# Substitutions in an antibody Fv against a C4-type zinc ribbon protein

The target was a bacterial C4-type zinc ribbon domain-containing protein: MKSLTEKLLVLQDIEIKLKEIRSEDYLKAGFTINEEKLLEIESYKQKLESEIPPNYLRKFKALFNKYSRAVASVYENTCTNCFSKLPTGIKKPLENELIFCNVCGMILYFP

Starting Fv, numbered sequentially along each chain, with its residues marked HC (heavy) or LC (light): VH: EVQLLESGGGLVQPGGSLRLSCAASGFIPNVPLEAWVRQAPGKGLEWVSLLLLNGLFTYYADSVKGRFTISRDNSKNTLFLQMNRLRVEDTAVYFCVRLVFIDKEPKLLWGRGTLVTVSS VL: DIQMTQSPSTLSASVGDRVTMTCRASQTVGSLLAWYQQKPGKAPKLLIYQASKLQSGIPSRFSGSGSGTEFTLTISSLQPDDVATYYCQQLRSNNTFGLGTKVEIK

The predicted pose of the binder on its target:
């Protein structure tokens, strides 16, 4: 069973890749994803969103809309989005909670 | 120039199995779509399988459903096609295809192809 | 499913000739049609996208036209390097290919 942060990481990957697939520029490559397949992906995305508390989903969408990302990994106690060190005592959240970077506001993923 | 390199083709008897692999000769970041396309001798091109979103969605031609499985190894950025219960009509050159972005331009990269021959 | 029919199956012409081949779709595909060149032992190469737009790096002697169900690929002056099989591909649904037109030099 995925944690809330892991669900949001999957959602972020879906959003990024759908944005690329829907770009009219990919028609220059000689391929399209048909409407039926796009609807299937959208349905999966909506199901995943329904498993996320609405307040956290709103925060995710606001971050993604503004920055084209919302979840950043932590490496050696450092946010990989802004490269700031996390405050002492910050640790992996419970499965149903989120932790945010105090500098850039990204949702933190502890691998 | 980055190239896709297929391997694993060869001669196999009907009912047998083969696993095709596809690797890149260099770094290719973020690949939203990968596929296998085959071409029977003297015939046209046929989409065999699609893998979207790192394997969240997979699609198969009706002729291979239940017998072929597309997958990838994310750690090695390698695409696979597991082919089971092979039939004579599966004989073809199999091309690996990936949608990539080079200088922000979308492009389908095609491999050189690997020959699969299914024969008694 | 949208079926793609190409004609002729084989076309023989002399160097310098104007060469025309056609692609017919069983249903309208609008302008969502691509043309590919494939030489023996090689992967297909995209020539034309969206029916008439020339892909970068492709010689200007290649052109495409048509919309809906009828499409044409033209080579204005055939060169030896153009010996190949040419495929159309509809991009409205399953990206289906035609069976190809093989171009040969007399």
């Amino acid at each position: 069973m995925k944690s809330l942060t892991e669900k949001l990481l999957v959602l972020q990957d879906i959003e990024i890749k759908l944005k690329e697939i829907r770009s009219e520029d990919y028609l220059k490559a000689g391929f399209t994803i048909n409407e039926e397949k796009l609807l299937e992906i959208e349905s999966y995305k909506q199901k995943l969103e329904s498993e996320i508390p609405p307040n956290y989903l709103r925060k995710f969408k606001a971050l993604f809309n503004k920055y084209s990302r919302a979840v950043a990994s932590v490496y050696e106690n450092t946010c990989t989005n802004c490269f700031s060190k996390l405050p002492t005592g910050i640790k992996k959240p419970l499965e149903n909670e989120l932790i945010f970077c105090n500098v850039c506001g990204m949702i933190l993923y502890f691998p | 120039e980055v190239q896709l390199l297929e391997s694993g083709g060869g001669l196999v008897q009907p009912g047998g199995s083969l696993r095709l692999s596809c690797a890149a000769s260099g770094f290719i970041p973020n690949v939203p779509l990968e596929a296998w396309v085959r071409q029977a001798p003297g015939k046209g091109l046929e989409w065999v399988s699609l893998l979207l979103l790192n394997g969240l969605f997979t699609y198969y031609a009706d002729s291979v459903k239940g017998r072929f499985t597309i997958s990838r190894d994310n750690s090695k950025n390698t695409l696979f096609l597991q082919m089971n219960r092979l039939r004579v009509e599966d004989t073809a050159v199999y091309f690996c295809v990936r949608l990539v972005f080079i200088d922000k331009e979308p492009k389908l990269l095609w491999g050189r192809g690997t020959l699969v021959t299914v024969s008694s | 499913d949208i079926q793609m029919t190409q004609s002729p199956s084989t076309l023989s012409a002399s160097v310098g000739d104007r060469v025309t081949m056609t692609c017919r779709a069983s249903q309208t595909v609008g302008s969502l049609l691509a043309w590919y060149q494939q030489k023996p032992g090689k992967a297909p190469k995209l020539l034309i996208y969206q029916a008439s737009k020339l892909q970068s790096g492709i010689p200007s002697r290649f052109s495409g036209s048509g919309s809906g169900t009828e499409f044409t690929l033209t080579i204005s002056s055939l060169q030896p390097d153009d010996v190949a099989t040419y495929y159309c591909q509809q991009l409205r649904s399953n990206n289906t290919f035609g069976l190809g037109t093989k171009v040969e030099i007399k």

All structures and outcomes were computed, and none rested on binding measurements.

## HC F101Y

HC Phe101 in CDR-H3, which lay against target Glu20, became tyrosine. The variant ranked better than the start and became the working design. The ring kept its Glu20 contact and added a hydrogen bond to target Asp25, suggesting that a hydroxyl donor suited this acidic patch.

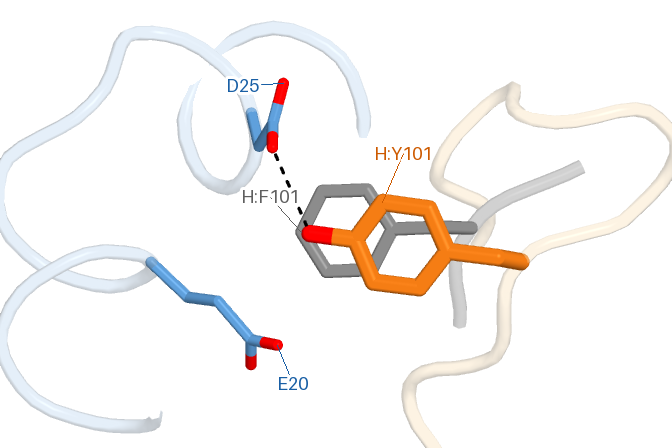
HC F101Y near Glu20 and Asp25, with the old side chain gray, the new one orange and target residues blue. In every panel, a dashed line is a polar contact in that particular model; the description keeps to bonds found in a majority of the models.

## HC L53F and LC N94D

HC Leu53 in CDR-H2 touched target Lys17, while LC Asn94 in CDR-L3 had no stable partner. Substituting phenylalanine and aspartate proved superior by the score, and both were kept. HC Phe53 reached target Ile14, Lys17, Ile21 and Ile41, and LC Asp94 hydrogen-bonded to Asn34. Fuller hydrophobic packing, the new bond or both may have helped.

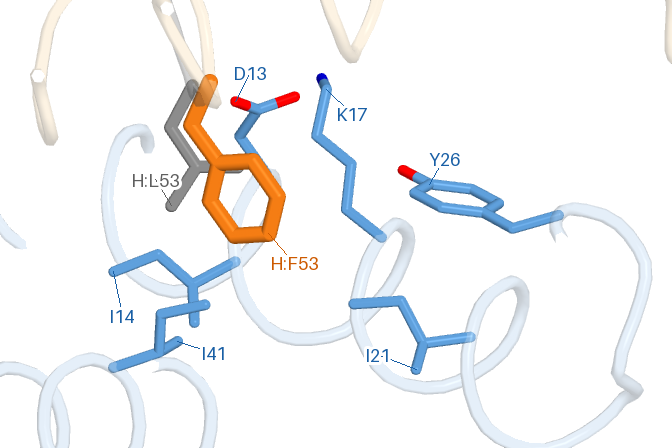
HC L53F among target Ile14, Lys17, Ile21 and Ile41.

## HC L52R, HC L108P, LC L32F and LC S93G

The replaced leucines, in CDR-H2, CDR-H3 and CDR-L1, contacted target Ile33, Ala29 and Leu27 respectively; LC Ser93 in CDR-L3 grazed Thr32 and Asn34. This variant ranked far worse than the working design and could not be placed reliably. A charge beside Ile33 or a proline distorting CDR-H3 was a plausible cause.

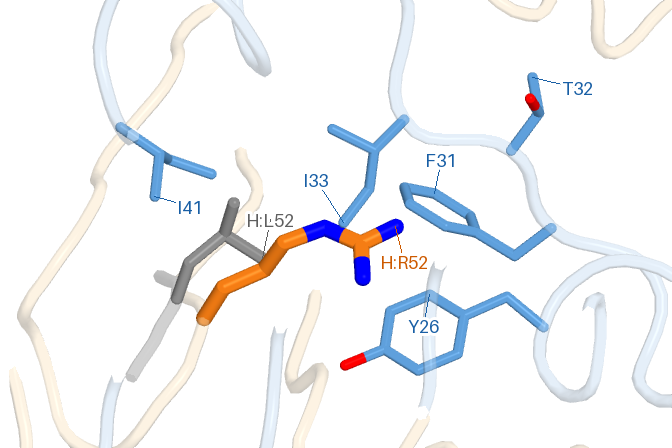
HC L52R overlaid on the earlier pose, near target Phe31, Ile33 and Ile41.

## HC L99F, HC P106N, LC Q89L and LC S93Q

In CDR-H3, HC Leu99 met target Tyr26 and HC Pro106 met Asp25. In CDR-L3, LC Gln89 hydrogen-bonded to the Gly30 backbone, and LC Ser93 skimmed Thr32 and Asn34. Replacing all four was far inferior by the score. LC Leu89 could not supply that bond, and HC Tyr101 lost its bond to Asp25, which may have outweighed the packing gained elsewhere.

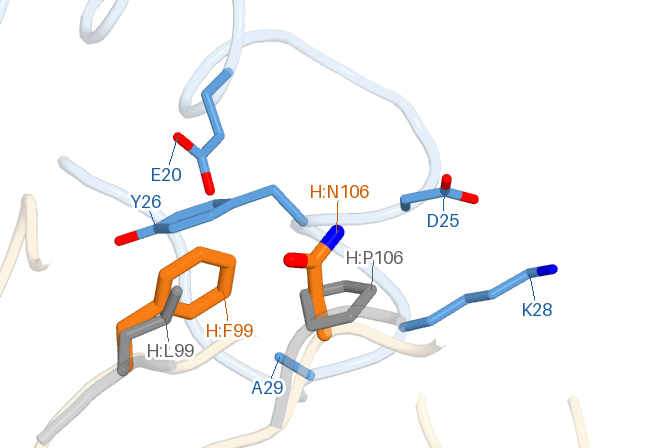
HC P106N and HC L99F beside target Asp25, Tyr26 and Ala29.

## HC L52V

HC Leu52, resting on target Ile33, was shortened to valine. The result ranked worse. Valine scarcely reached Ile33, and LC Leu91 lost a backbone hydrogen bond to Thr32, so leucine's length probably helped seat this target loop.

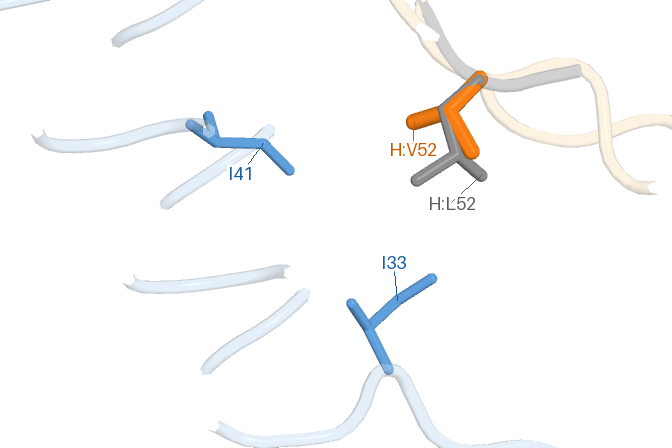
HC L52V with target Ile33 and Ile41.

## HC N54W, HC F57V, LC Q55D and LC N95L

In CDR-H2, HC Asn54 brushed target Asp13 and Lys17, and HC Phe57 covered Glu40, Ile41 and Tyr44. LC Gln55 (CDR-L2) and LC Asn95 (CDR-L3) hydrogen-bonded to the backbone of Lys28 and Thr32, respectively. Their joint substitution ranked far worse. No dependable pose emerged, perhaps because an aromatic contact and two polar anchors were altered together.

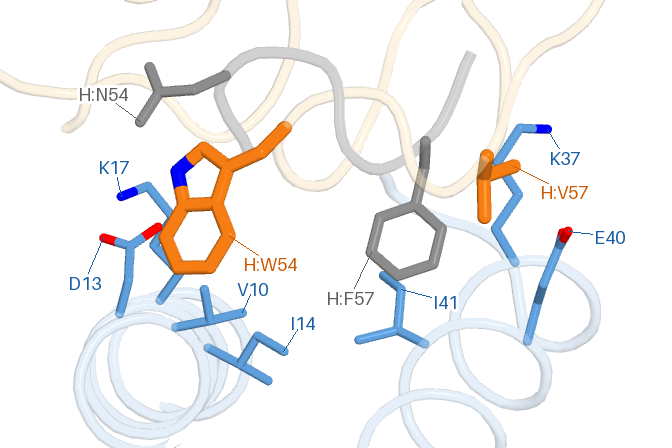
HC F57V and HC N54W on the earlier pose, with target Asp13, Lys17, Glu40 and Ile41.

## HC Y59N and HC Y101F

HC Tyr59 in CDR-H2 lay along target Lys37 and hydrogen-bonded to Glu40, as HC Tyr101 did to Asp25. With asparagine and phenylalanine there, the variant was inferior by the score. Both bonds disappeared, and HC Asn59 retained only Lys37. Reversing the first substitution probably explained at least part of the decline.

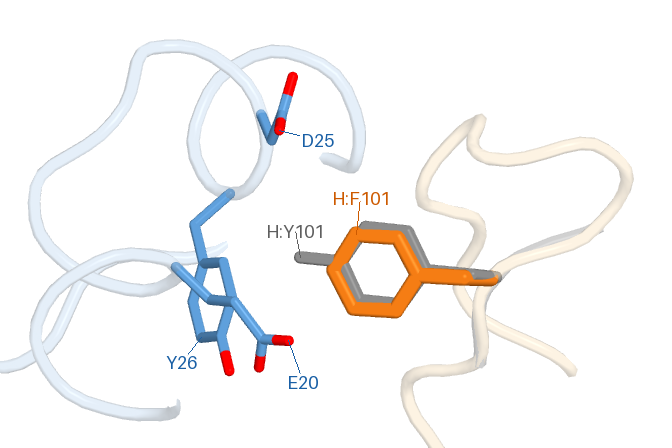
HC Y101F near target Glu20, Asp25 and Tyr26.

## HC V31E and HC L108W

HC Val31 in CDR-H1 lightly touched target Lys17, and HC Leu108 sat on Ala29. Introducing glutamate and tryptophan made the ranking far worse. HC Trp108 gained Phe31 and a hydrogen bond to the Ala29 backbone, but HC Glu31 lay near the acidic Asp13, and aromatic contacts elsewhere were lost. Charge repulsion or tryptophan's bulk may have shifted the interface.

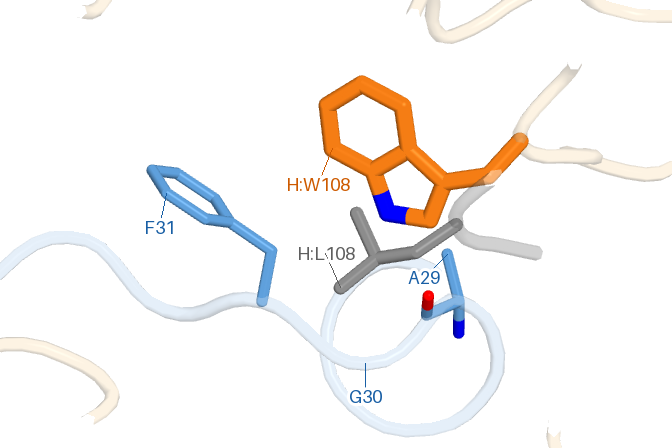
HC L108W against target Ala29, Gly30 and Phe31.

## HC F57Y, HC P106L, LC L91M and LC S93P

LC Leu91 in CDR-L3 spanned target Gly30 to Thr32, with LC Ser93 at the margin. HC Phe57 contacted Glu40, Ile41 and Tyr44, and HC Pro106 contacted Asp25. By the score, the variant was far inferior, and its placement was uncertain. Proline might have reshaped CDR-L3, but no substitution could be singled out.

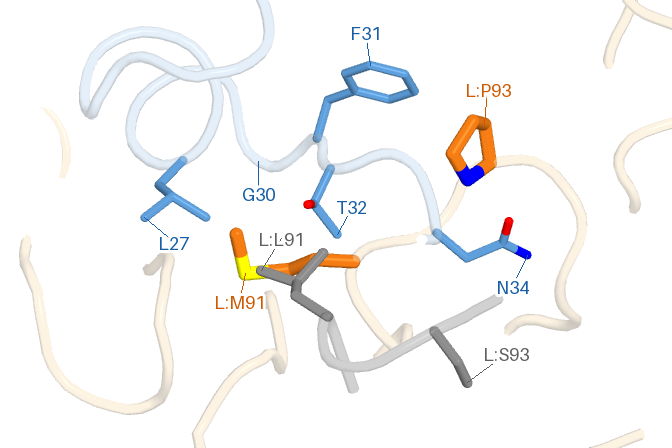
LC L91M and LC S93P with target Gly30, Phe31, Thr32 and Asn34.

## HC L33V, HC L56R, HC Y59F and HC L99A

HC Leu33 (CDR-H1) touched target Tyr26 and Phe31, and HC Leu56 (CDR-H2) touched Ile14 and Tyr44. HC Tyr59 engaged Lys37 and Glu40, while HC Leu99 met Tyr26. The variant ranked better, and all four substitutions entered the working design.

HC Val33 added Ile21, HC Arg56 exchanged Tyr44 for Val10, and HC Ala99 still reached Tyr26. HC Phe59 kept its packing without the hydrogen bond, and HC Tyr101 switched its bond from Asp25 to Glu20. Smaller side chains around Tyr26 may have allowed a closer fit, although no individual effect was isolated.

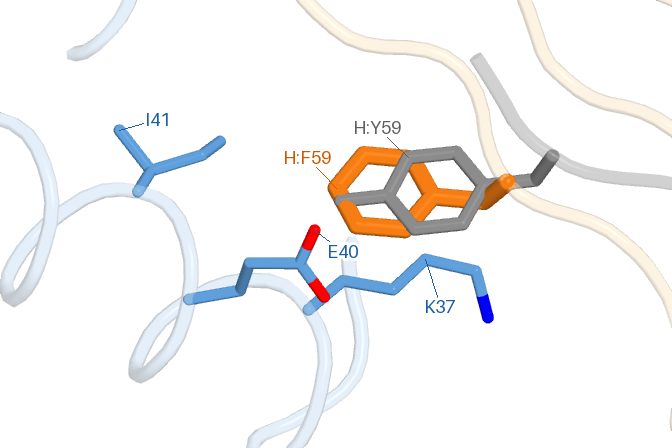
HC Y59F beside target Lys37, Glu40 and Ile41.

## HC E105Y and HC P106G

In CDR-H3, HC Glu105 lacked a lasting contact, whereas HC Pro106 rested on target Asp25 and Tyr26. The double substitution ranked worse than the updated working design. Both new residues made only glancing contacts; glycine probably sacrificed proline's packing surface and rigidity.

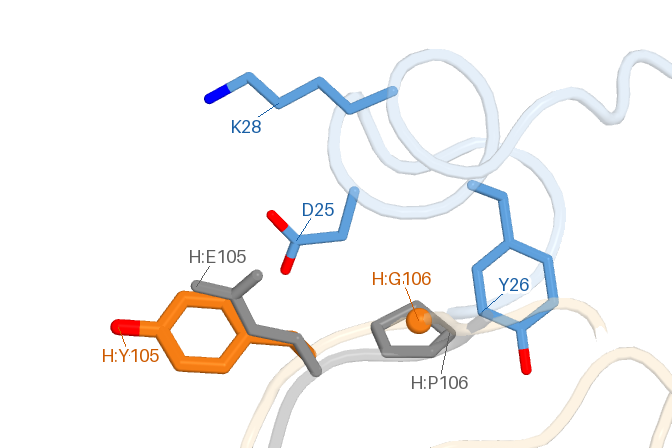
HC P106G and HC E105Y near target Asp25, Tyr26 and Lys28.

## HC L108V and LC L91F

These leucines flanked one target segment, HC Leu108 at Ala29 to Phe31 and LC Leu91 at Gly30 to Thr32. Exchanging them proved far inferior by the score. HC Val108 kept its partners, but LC Phe91 left Gly30 and Phe31 while gaining a backbone hydrogen bond with Glu35. Bonds from LC Gln50 to Glu24 and LC Gln89 to Gly30 also vanished, suggesting that the ring displaced the light chain.

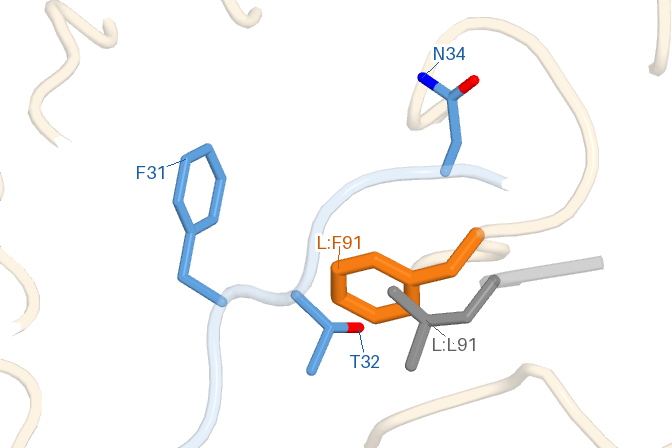
LC L91F, with the old binder laid onto the new pose, near target Phe31, Thr32 and Asn34.

## HC N30G

HC Asn30 in CDR-H1, just within reach of target Lys17 and Glu20, became glycine. The ranking was essentially unchanged, and the substitution was not kept. Glycine made no persistent contact, and although HC Leu108 lost Phe31, the asparagine appeared to contribute little.

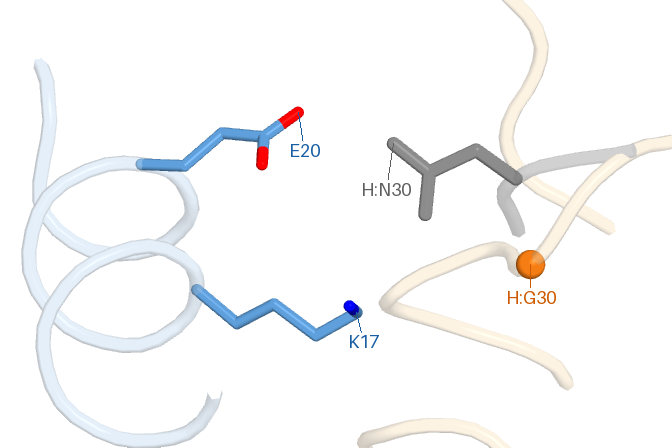
HC N30G with target Lys17 and Glu20.

## HC V33L and HC L52K

HC Val33 contacted target Ile21, Tyr26 and Phe31, and HC Leu52 now loosely bordered Ile21, Phe31, Ile33 and Ile41. The variant ranked far worse and yielded no trustworthy pose. Because earlier working designs had tolerated HC Leu33, lysine's charge in hydrophobic surroundings was the likelier cause, consistent with the variant containing HC L52R.

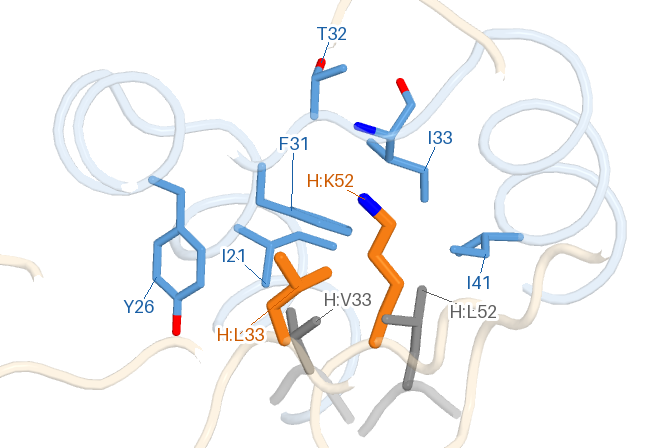
HC L52K and HC V33L on the earlier pose, among target Ile21, Tyr26, Phe31 and Ile33.

## HC E105F, HC L108A, LC Y49I and LC S93F

HC Leu108 covered target Ala29 to Phe31, and framework residue LC Tyr49 touched Lys28; HC Glu105 and LC Ser93 made little or no contact. Together the substitutions were inferior by the score. HC Phe105 reached Asp25, LC Ile49 added Gly30, and the LC Phe93 backbone bonded to Asn34. However, HC Ala108 retained only Phe31, which HC Trp47 and HC Leu50 no longer touched, so looser enclosure of that ring may have been responsible.

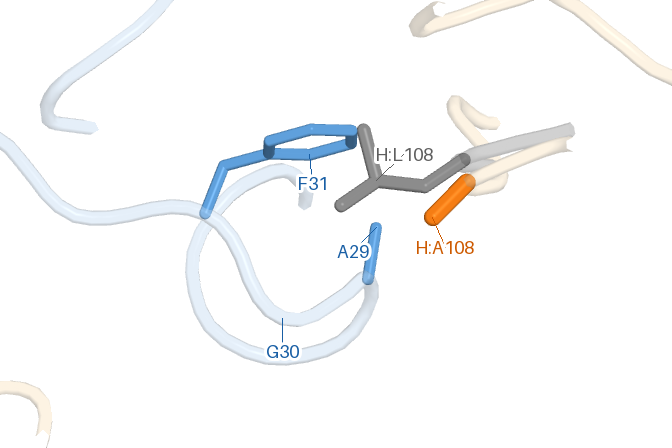
HC L108A beside target Ala29, Gly30 and Phe31.

## HC F53Q, HC F59L, LC L91A and LC N95L

HC Phe53 lay on target Ile14, Lys17, Leu18 and Ile21, and HC Phe59 on Lys37 and Glu40. LC Leu91 and LC Asn95 both held Phe31 and Thr32. With all four replaced, the variant ranked far worse. Its pose was unresolved, plausibly because it removed hydrophobic surface facing both the helices and the loop.

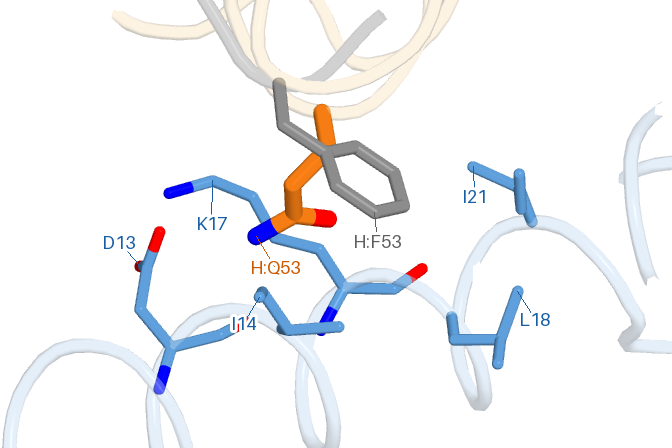
HC F53Q overlaid on the earlier pose, with target Ile14, Lys17, Leu18 and Ile21.

## Final design and predicted preferences

The best design carried HC L33V, L53F, L56R, Y59F, L99A and F101Y, plus LC N94D. It ranked far better than the start and had a confidently predicted interface.

Final sequence: VH: EVQLLESGGGLVQPGGSLRLSCAASGFIPNVPVEAWVRQAPGKGLEWVSLLLFNGRFTFYADSVKGRFTISRDNSKNTLFLQMNRLRVEDTAVYFCVRAVYIDKEPKLLWGRGTLVTVSS VL: DIQMTQSPSTLSASVGDRVTMTCRASQTVGSLLAWYQQKPGKAPKLLIYQASKLQSGIPSRFSGSGSGTEFTLTISSLQPDDVATYYCQQLRSDNTFGLGTKVEIK

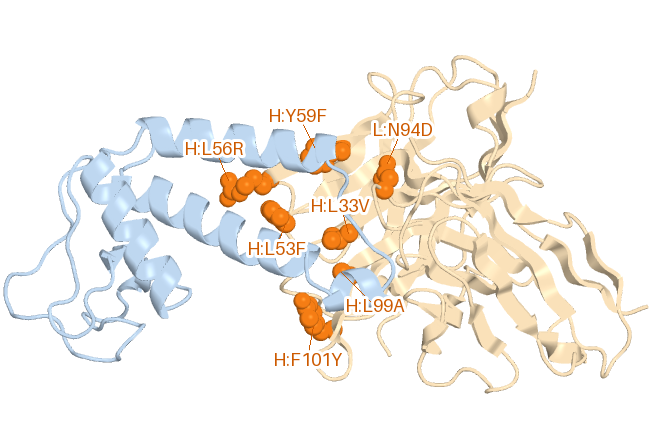
The final complex, with the target pale blue, the binder pale orange and substituted side chains as orange spheres.

The predictions favored aromatic rings at HC 53, 57 and 59, covering the target's helical faces from Ile14 to Ile21 and Lys37 to Tyr44. Tyrosine at HC 101, donating a hydrogen bond to Glu20 or Asp25, was the only gain shown in isolation. Compact residues at HC 33 and 99, with HC Pro106, appeared to suit Tyr26.

Around target Phe31, the predictions favored a hydrophobic enclosure including HC Trp47, HC Leu50, HC Leu108 and LC Leu91. Polar side chains at LC 50, 89, 94 and 95 supplied hydrogen bonds to Glu24, Asn34 and the loop backbone.

Shortening HC Leu52 was disfavored. On the weaker evidence of combined substitutions, other changes to avoid were positive charge at HC 52, an acid near target Asp13, loss of the light chain's polar anchors, and replacement of HC Pro106, HC Leu108 or LC Leu91.